Mutating a nanobody against barstar

A tryptophan on a strand near the end of the chain marks this site on barstar, the barnase inhibitor, here from Lachnospiraceae. Around it lie a loop carrying lysines and a helix carrying acidic side chains. All structures and outcomes below are model predictions, untested by experiment.

The target sequence: MKNVLLSADGDIKVYSVPDIVEKNLEKIADEFSFEGGLFDVEDFIDWLNKYKYPYKKSVYIETIGCVGDVDELPDQYKNCKWYNF

The starting nanobody: DVQLVESGGGLVQAGGSLRVSCAASGRTSRVNGMGWFRQAPGKEREFVAAINLNFGSTYYADSVKGRFTISRDSAKNTVYLQMNSLKPEDTAVYYCAATRLHVNRGTLEEDDYGYWGQGTQVTVSS

The two are predicted to dock like this:
Amino acid sequence: MKNVLLSADGDIKVYSVPDIVEKNLEKIADEFSFEGGLFDVEDFIDWLNKYKYPYKKSVYIETIGCVGDVDELPDQYKNCKWYNF
Amino acid sequence: DVQLVESGGGLVQAGGSLRVSCAASGRTSRVNGMGWFRQAPGKEREFVAAINLNFGSTYYADSVKGRFTISRDSAKNTVYLQMNSLKPEDTAVYYCAATRLHVNRGTLEEDDYGYWGQGTQVTVSS
């Protein structure tokens, strides 16, 4: 499990996801977006947990809010992959 | 849905300079990072440089630091790679790449980029 940052033109949310999801985050998130059901981060996580990786579930950690630069992220999240829907 | 077109490659003597460009078109509103990778004959494709299109942060492979500069235009649809002090070892096909990820130190691998150009040849002669 690894942490990733997810946002949808709003608050940045931290999720713990399977290593394979973190490694392929852009590709997997694009797959979800291409299928056309995109409203928020929780819809993506529900889709992961229900249809893609039901036996190794992604979990919510916390909400960071918004930042004006990558350097404004908390130190523990500065090197996490970040996808915005 | 995102198309990338490289230009500016060519033949240059060692110690010379060259600037390559990449224009992005299509559904670019969600492209948050662009960068350059290169592949020499018989080698794996390797990271060269990347830029966060929202925040302007830049990242470079150690082998090109101080010689190459990535930059963007004000519209953020075009990125440039200025290559100075070129060496024969820089000879490669240079690929523009784009991602919907925000670029940081954790997004410098080939797998982080979902959109690719066709490449432009850079040849550095001795």

Numbering is sequential along each chain, not by an antibody scheme. Mutated residues belong to the nanobody, and the partners they touch to barstar. Each trial was built on and compared with the template, the best design up to that point.

The first trial put threonine in place of Asn104 in CDR3, and was predicted to strengthen binding greatly. Asparagine had hydrogen-bonded to the backbone of barstar's Lys78 and Cys80 and rested on Asn79. Threonine kept the Cys80 bond and packed against Trp82, suggesting that this spot suits a compact side chain with both a hydroxyl and a methyl group. This design became the template.

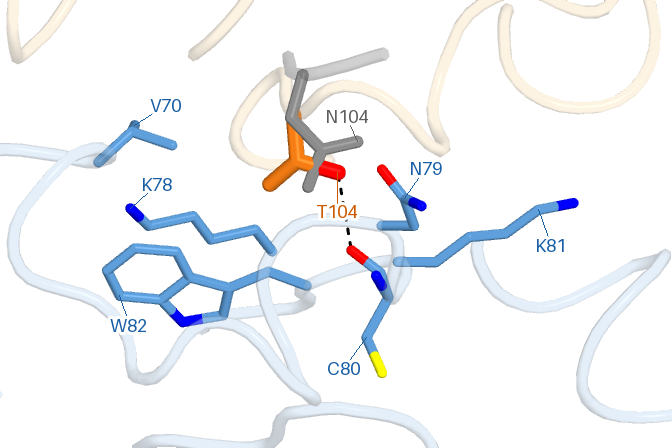
Threonine (new, orange) in place of Asn104 (old, gray), with barstar's Lys78, Cys80 and Trp82 among the target residues in blue. Each close-up shows one of several predicted models, with close polar atoms joined by dashes; the text goes by what most predictions agree on, which may be fewer bonds.

Asparagine back in place of Thr104, with glutamate in place of Arg105, was inferior by the score. Position 104 gave up its Trp82 packing, and glutamate only grazed Asn79, where arginine had lain against both Lys78 and Asn79. Either loss could have mattered.

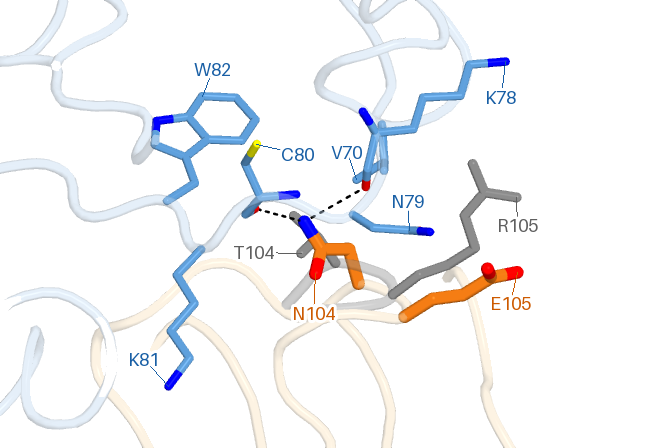
Asparagine at 104 and glutamate at 105, with barstar's Lys78, Asn79 and Trp82.

Alanine in place of Tyr59, in CDR2, was predicted to weaken binding sharply. The tyrosine had only brushed barstar's Val70, too little to explain this. The nanobody's Ser57 also lost its hydrogen bond to Asp69, so the ring may have supported the neighboring loop.

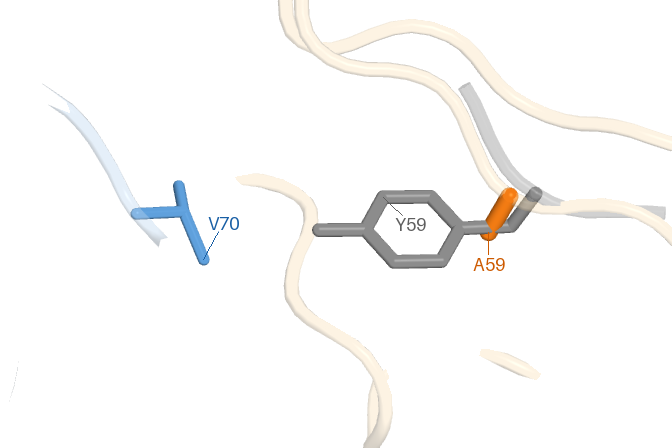
Alanine in place of Tyr59, with barstar's Val70.

Asparagine in place of Asp112 and histidine in place of Tyr113 together proved far inferior by the score. A salt bridge to barstar's Lys81 became a neutral hydrogen bond, while position 113 stayed marginal. The nanobody's Thr104 also lost its Cys80 and Trp82 contacts. Removing the charge opposite Lys81 was a plausible cause, though not an isolated one.

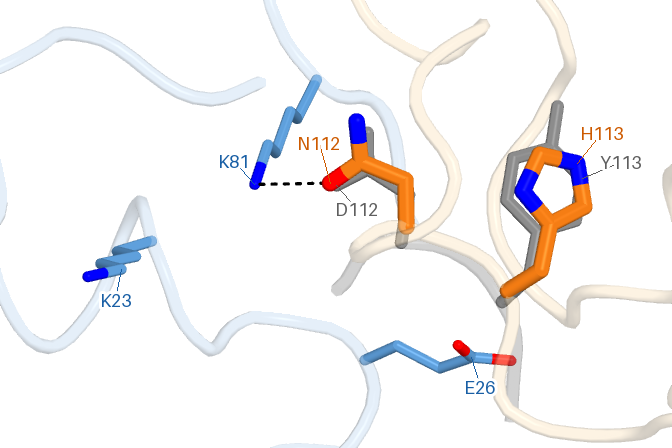
Asparagine at 112 and histidine at 113, with barstar's Glu26 and Lys81.

With glycine in place of Arg30 in CDR1 and serine in place of Thr104, predicted binding weakened greatly. Glycine could not reproduce arginine's hydrogen bond to the backbone of barstar's Asn84. Serine, lacking threonine's methyl group, held neither Cys80 nor Trp82 firmly.

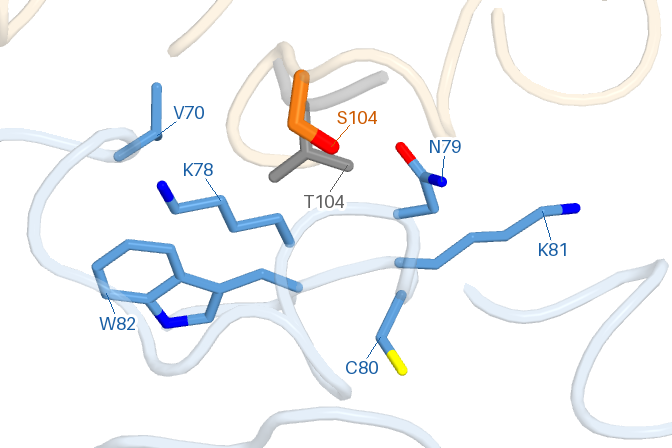
Serine in place of Thr104, with barstar's Val70, Cys80 and Trp82.

The next trial combined glycine in place of Phe55, methionine in place of His102, valine in place of Thr104 and lysine in place of Tyr115. It was far inferior by the score, with no reliable modelled pose. The first three positions had all packed on barstar's Trp82, so much of that ring's cover changed at once.

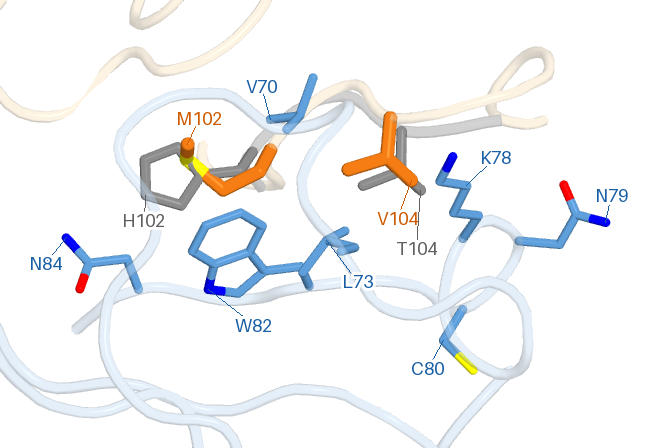
Valine at 104 and methionine at 102, with barstar's Cys80 and Trp82.

Serine in place of Arg105, alongside glutamate in place of Asp112, was predicted to weaken binding severely. The original residues had engaged barstar's loop at Lys78, Asn79 and Lys81. The variant could not be placed with confidence, leaving it unclear whether the shorter side chain or the longer acid was responsible.

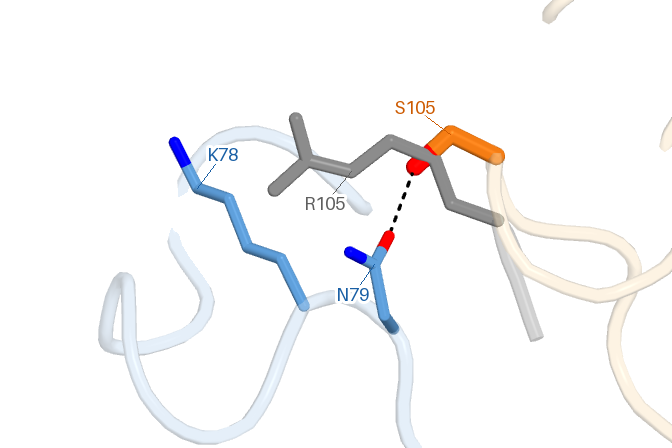
Serine in place of Arg105, with barstar's Lys78 and Asn79.

Glutamine in place of Arg100 and glutamate in place of Asp111 were predicted to strengthen binding. Glutamine traded a salt bridge with barstar's Asp30 for hydrogen bonds to Asp30 and Tyr83, and added packing on Glu26. Position 111 exchanged its salt bridge with Lys23 for packing. Closer fit may have outweighed the lost charge pairs, and both mutations entered the template.

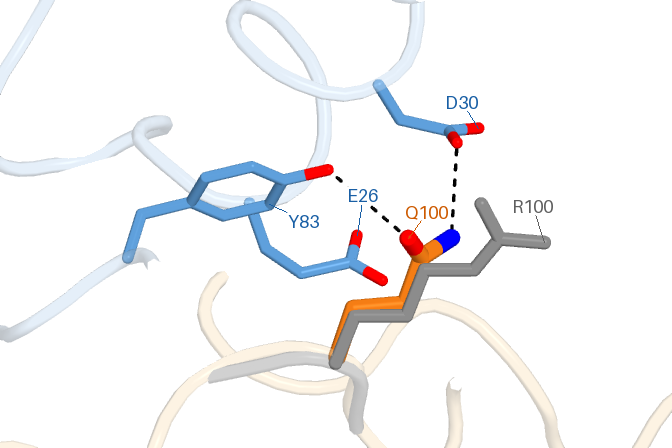
Glutamine in place of Arg100, with barstar's Glu26, Asp30 and Tyr83.

Lysine in place of Gln100 left the score essentially level. It restored the salt bridge to barstar's Asp30 and still packed on Glu26, but dropped the Tyr83 hydrogen bond, apparently an even exchange. The template kept glutamine.

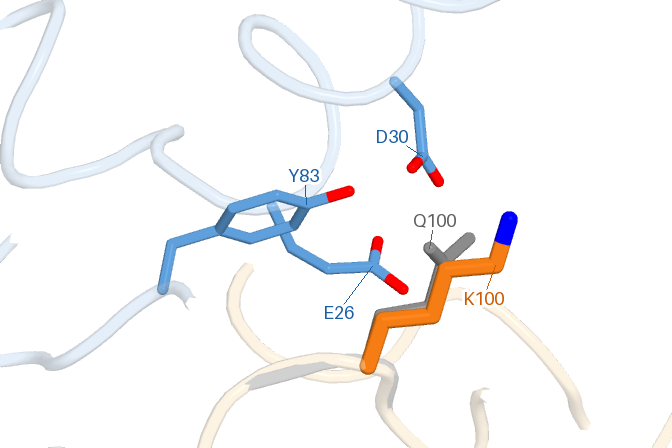
Lysine in place of Gln100, with barstar's Glu26, Asp30 and Tyr83.

Tyrosine in place of Phe55, aspartate in place of Val103, leucine in place of Gly106 and arginine in place of Glu111 made a design far inferior by the score. No dependable pose emerged. Arginine could have repelled barstar's Lys23, but any of the mutations might have contributed.

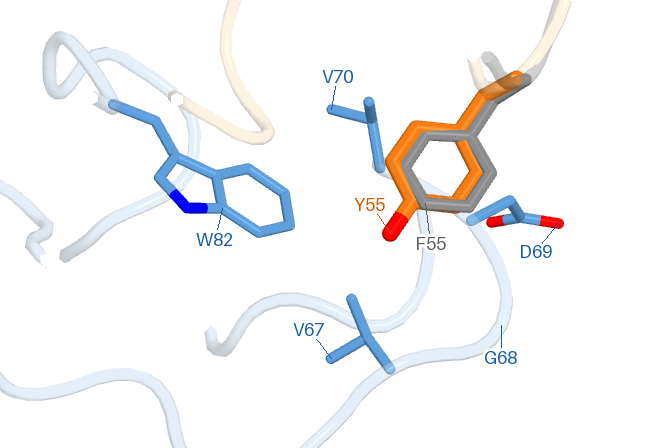
Tyrosine in place of Phe55, laid onto the earlier design's pose, with barstar's Asp69, Val70 and Trp82.

Lysine in place of Asn32, aspartate in place of Asn52, asparagine in place of Ser57 and lysine in place of Gln100 were together superior by the score. Asn57 now packed on barstar's Val70, Lys100 paired with Asp30, and the nanobody's Arg30 gained a hydrogen bond to Ser33. Lys32 just reached Asn84, Asp52 made no lasting contact, and Thr104 slipped off Trp82. Since Lys100 alone had been neutral, the gain probably needed one or more of the others. All were carried into the template.

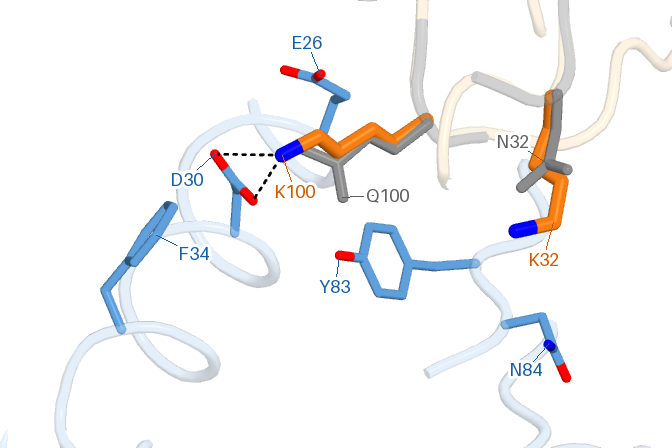
Lysines at 100 and 32, with barstar's Glu26, Asp30 and Asn84.

Threonine in place of Phe55, with glutamate in place of Lys100, greatly weakened predicted binding. Phenylalanine had spanned barstar's Gly68, Asp69, Val70 and Trp82, whereas threonine reached only Asp69. Glutamate brought a negative charge close to Glu26 and Asp30, so lost packing and repulsion likely both counted.

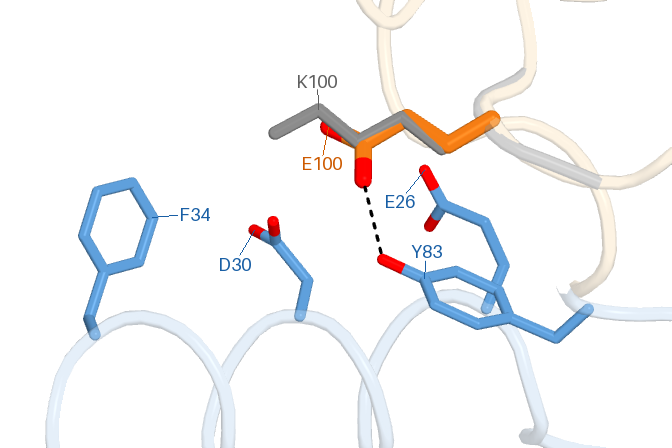
Glutamate in place of Lys100, with barstar's Glu26, Asp30 and Tyr83.

Serine in place of Val103, isoleucine in place of Thr104, tyrosine in place of Gly106 and tryptophan in place of Thr107 came out far inferior by the score. The model found no convincing arrangement. This stretch of CDR3 had hydrogen-bonded to the backbone of barstar's Asn79 and Cys80, a close approach that bulky side chains may have obstructed.

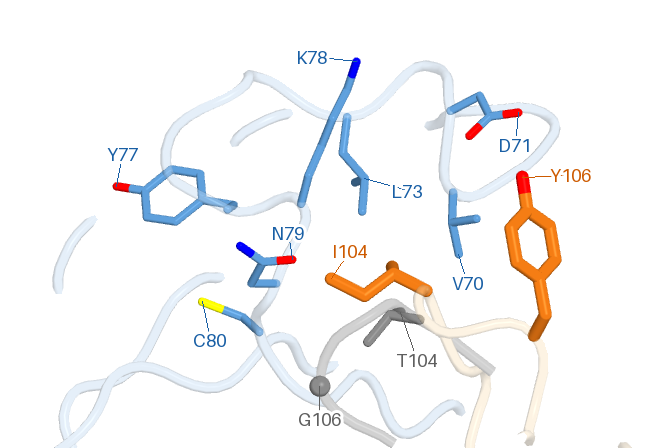
Isoleucine at 104 and tyrosine at 106, with barstar's Lys78, Asn79 and Cys80.

Histidine in place of Arg30, isoleucine in place of Phe55, and glutamates in place of Arg105 and Gly106 were predicted to weaken binding heavily. Histidine lost arginine's salt bridge to barstar's Asp30 and its hydrogen bonds to Ser33 and Tyr83. Isoleucine packed only on Asp69, and both backbone contacts with Asn79 and Cys80 disappeared.

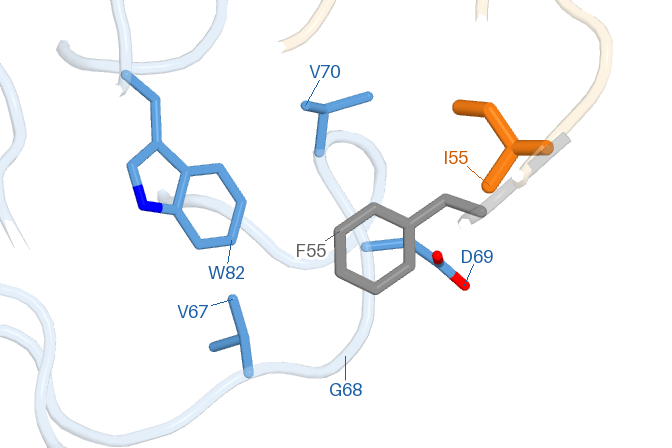
Isoleucine in place of Phe55, with barstar's Asp69, Val70 and Trp82.

Another trial placed tyrosine in place of Phe55, asparagine in place of Thr99, arginine in place of Lys100 and phenylalanine in place of Leu101. By the score it was far inferior. Tyrosine lost barstar's Val70, and packing on Lys23 also vanished. Yet arginine kept the Asp30 salt bridge and phenylalanine added Lys81 to leucine's partners, so the contacts explained the drop poorly.

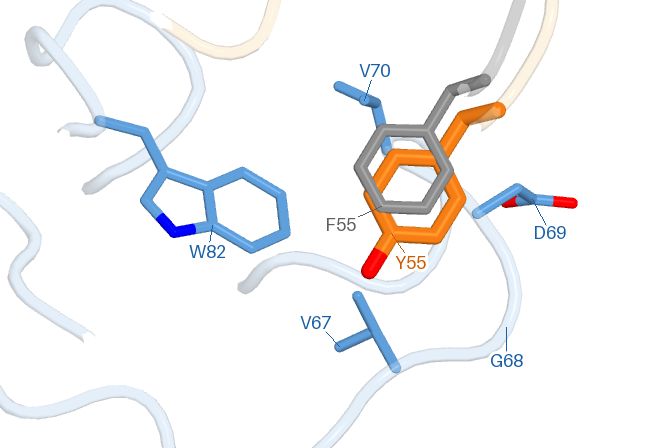
Tyrosine in place of Phe55, with barstar's Gly68, Val70 and Trp82.

Alanine in place of Lys32 and isoleucine in place of Thr104 were predicted to weaken binding. Alanine lost a faint touch on barstar's Asn84. Isoleucine packed on Val70, Cys80 and Trp82 but had no hydroxyl to offer the Cys80 backbone, hinting that extra packing could not replace that hydrogen bond.

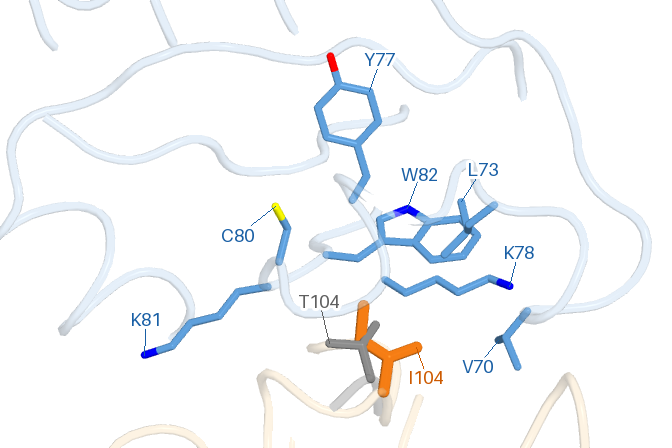
Isoleucine in place of Thr104, with barstar's Val70, Cys80 and Trp82.

Serines in place of Lys32 and Thr104, glutamine in place of Asn57 and proline in place of Tyr115 gave a design far inferior by the score. Glutamine loosened the packing on barstar's Val70, and Ser104 again failed to hold Cys80. The residues at 32 and 115 lost their light contacts.

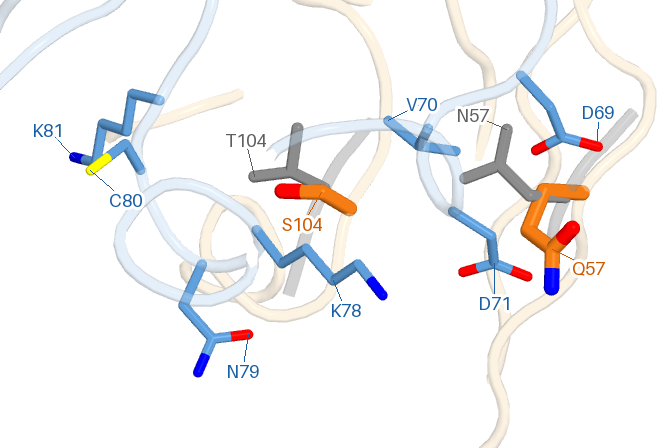
Serine at 104 and glutamine at 57, with barstar's Asp69, Val70 and Cys80.

Tyrosine in place of Arg105 weakened predicted binding. It kept the packing on barstar's Asn79 and removed a positive charge near Lys78, which might have been expected to help. The contacts did not account for the result.

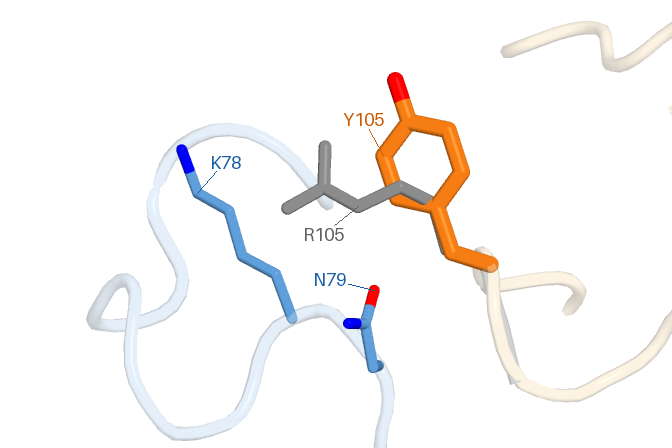
Tyrosine in place of Arg105, with barstar's Lys78 and Asn79.

The best design overall was the template from the eleventh trial, far superior to the start by the score and with a confidently predicted interface. It carried Lys32, Asp52, Asn57, Lys100, Thr104 and Glu111.

Its sequence: DVQLVESGGGLVQAGGSLRVSCAASGRTSRVKGMGWFRQAPGKEREFVAAIDLNFGNTYYADSVKGRFTISRDSAKNTVYLQMNSLKPEDTAVYYCAATKLHVTRGTLEEEDYGYWGQGTQVTVSS

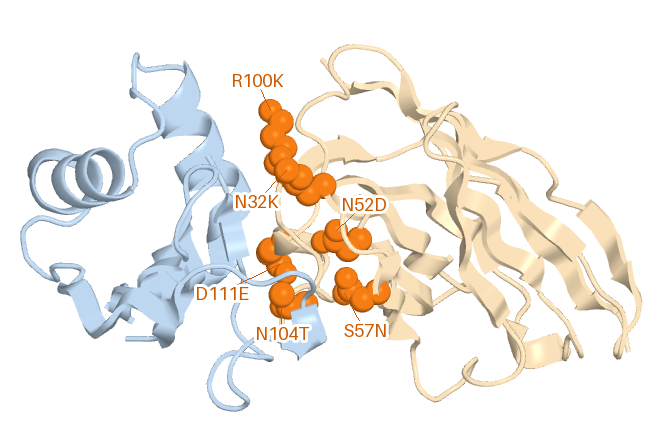
The final complex, with barstar pale blue, the nanobody pale orange and side chains differing from the start as orange spheres.

The predictions favored a binder that surrounded barstar's Trp82 with Phe55 and His102, and laid Leu101 against Leu25, Glu26 and Tyr83. Barstar's loop suited a small, branched hydrogen-bonding threonine at 104, glycine at 106 and aspartate at 112 opposite Lys81. Its acidic helix suited lysine or glutamine at 100 and arginine at nanobody position 30. Tyr59 and Arg105 were worth keeping for less evident reasons. Changes to avoid, though judged mostly from combined mutations, were replacing Phe55, putting an acid at 100, removing the charge at 112 and crowding positions 104 to 107 with bulky side chains.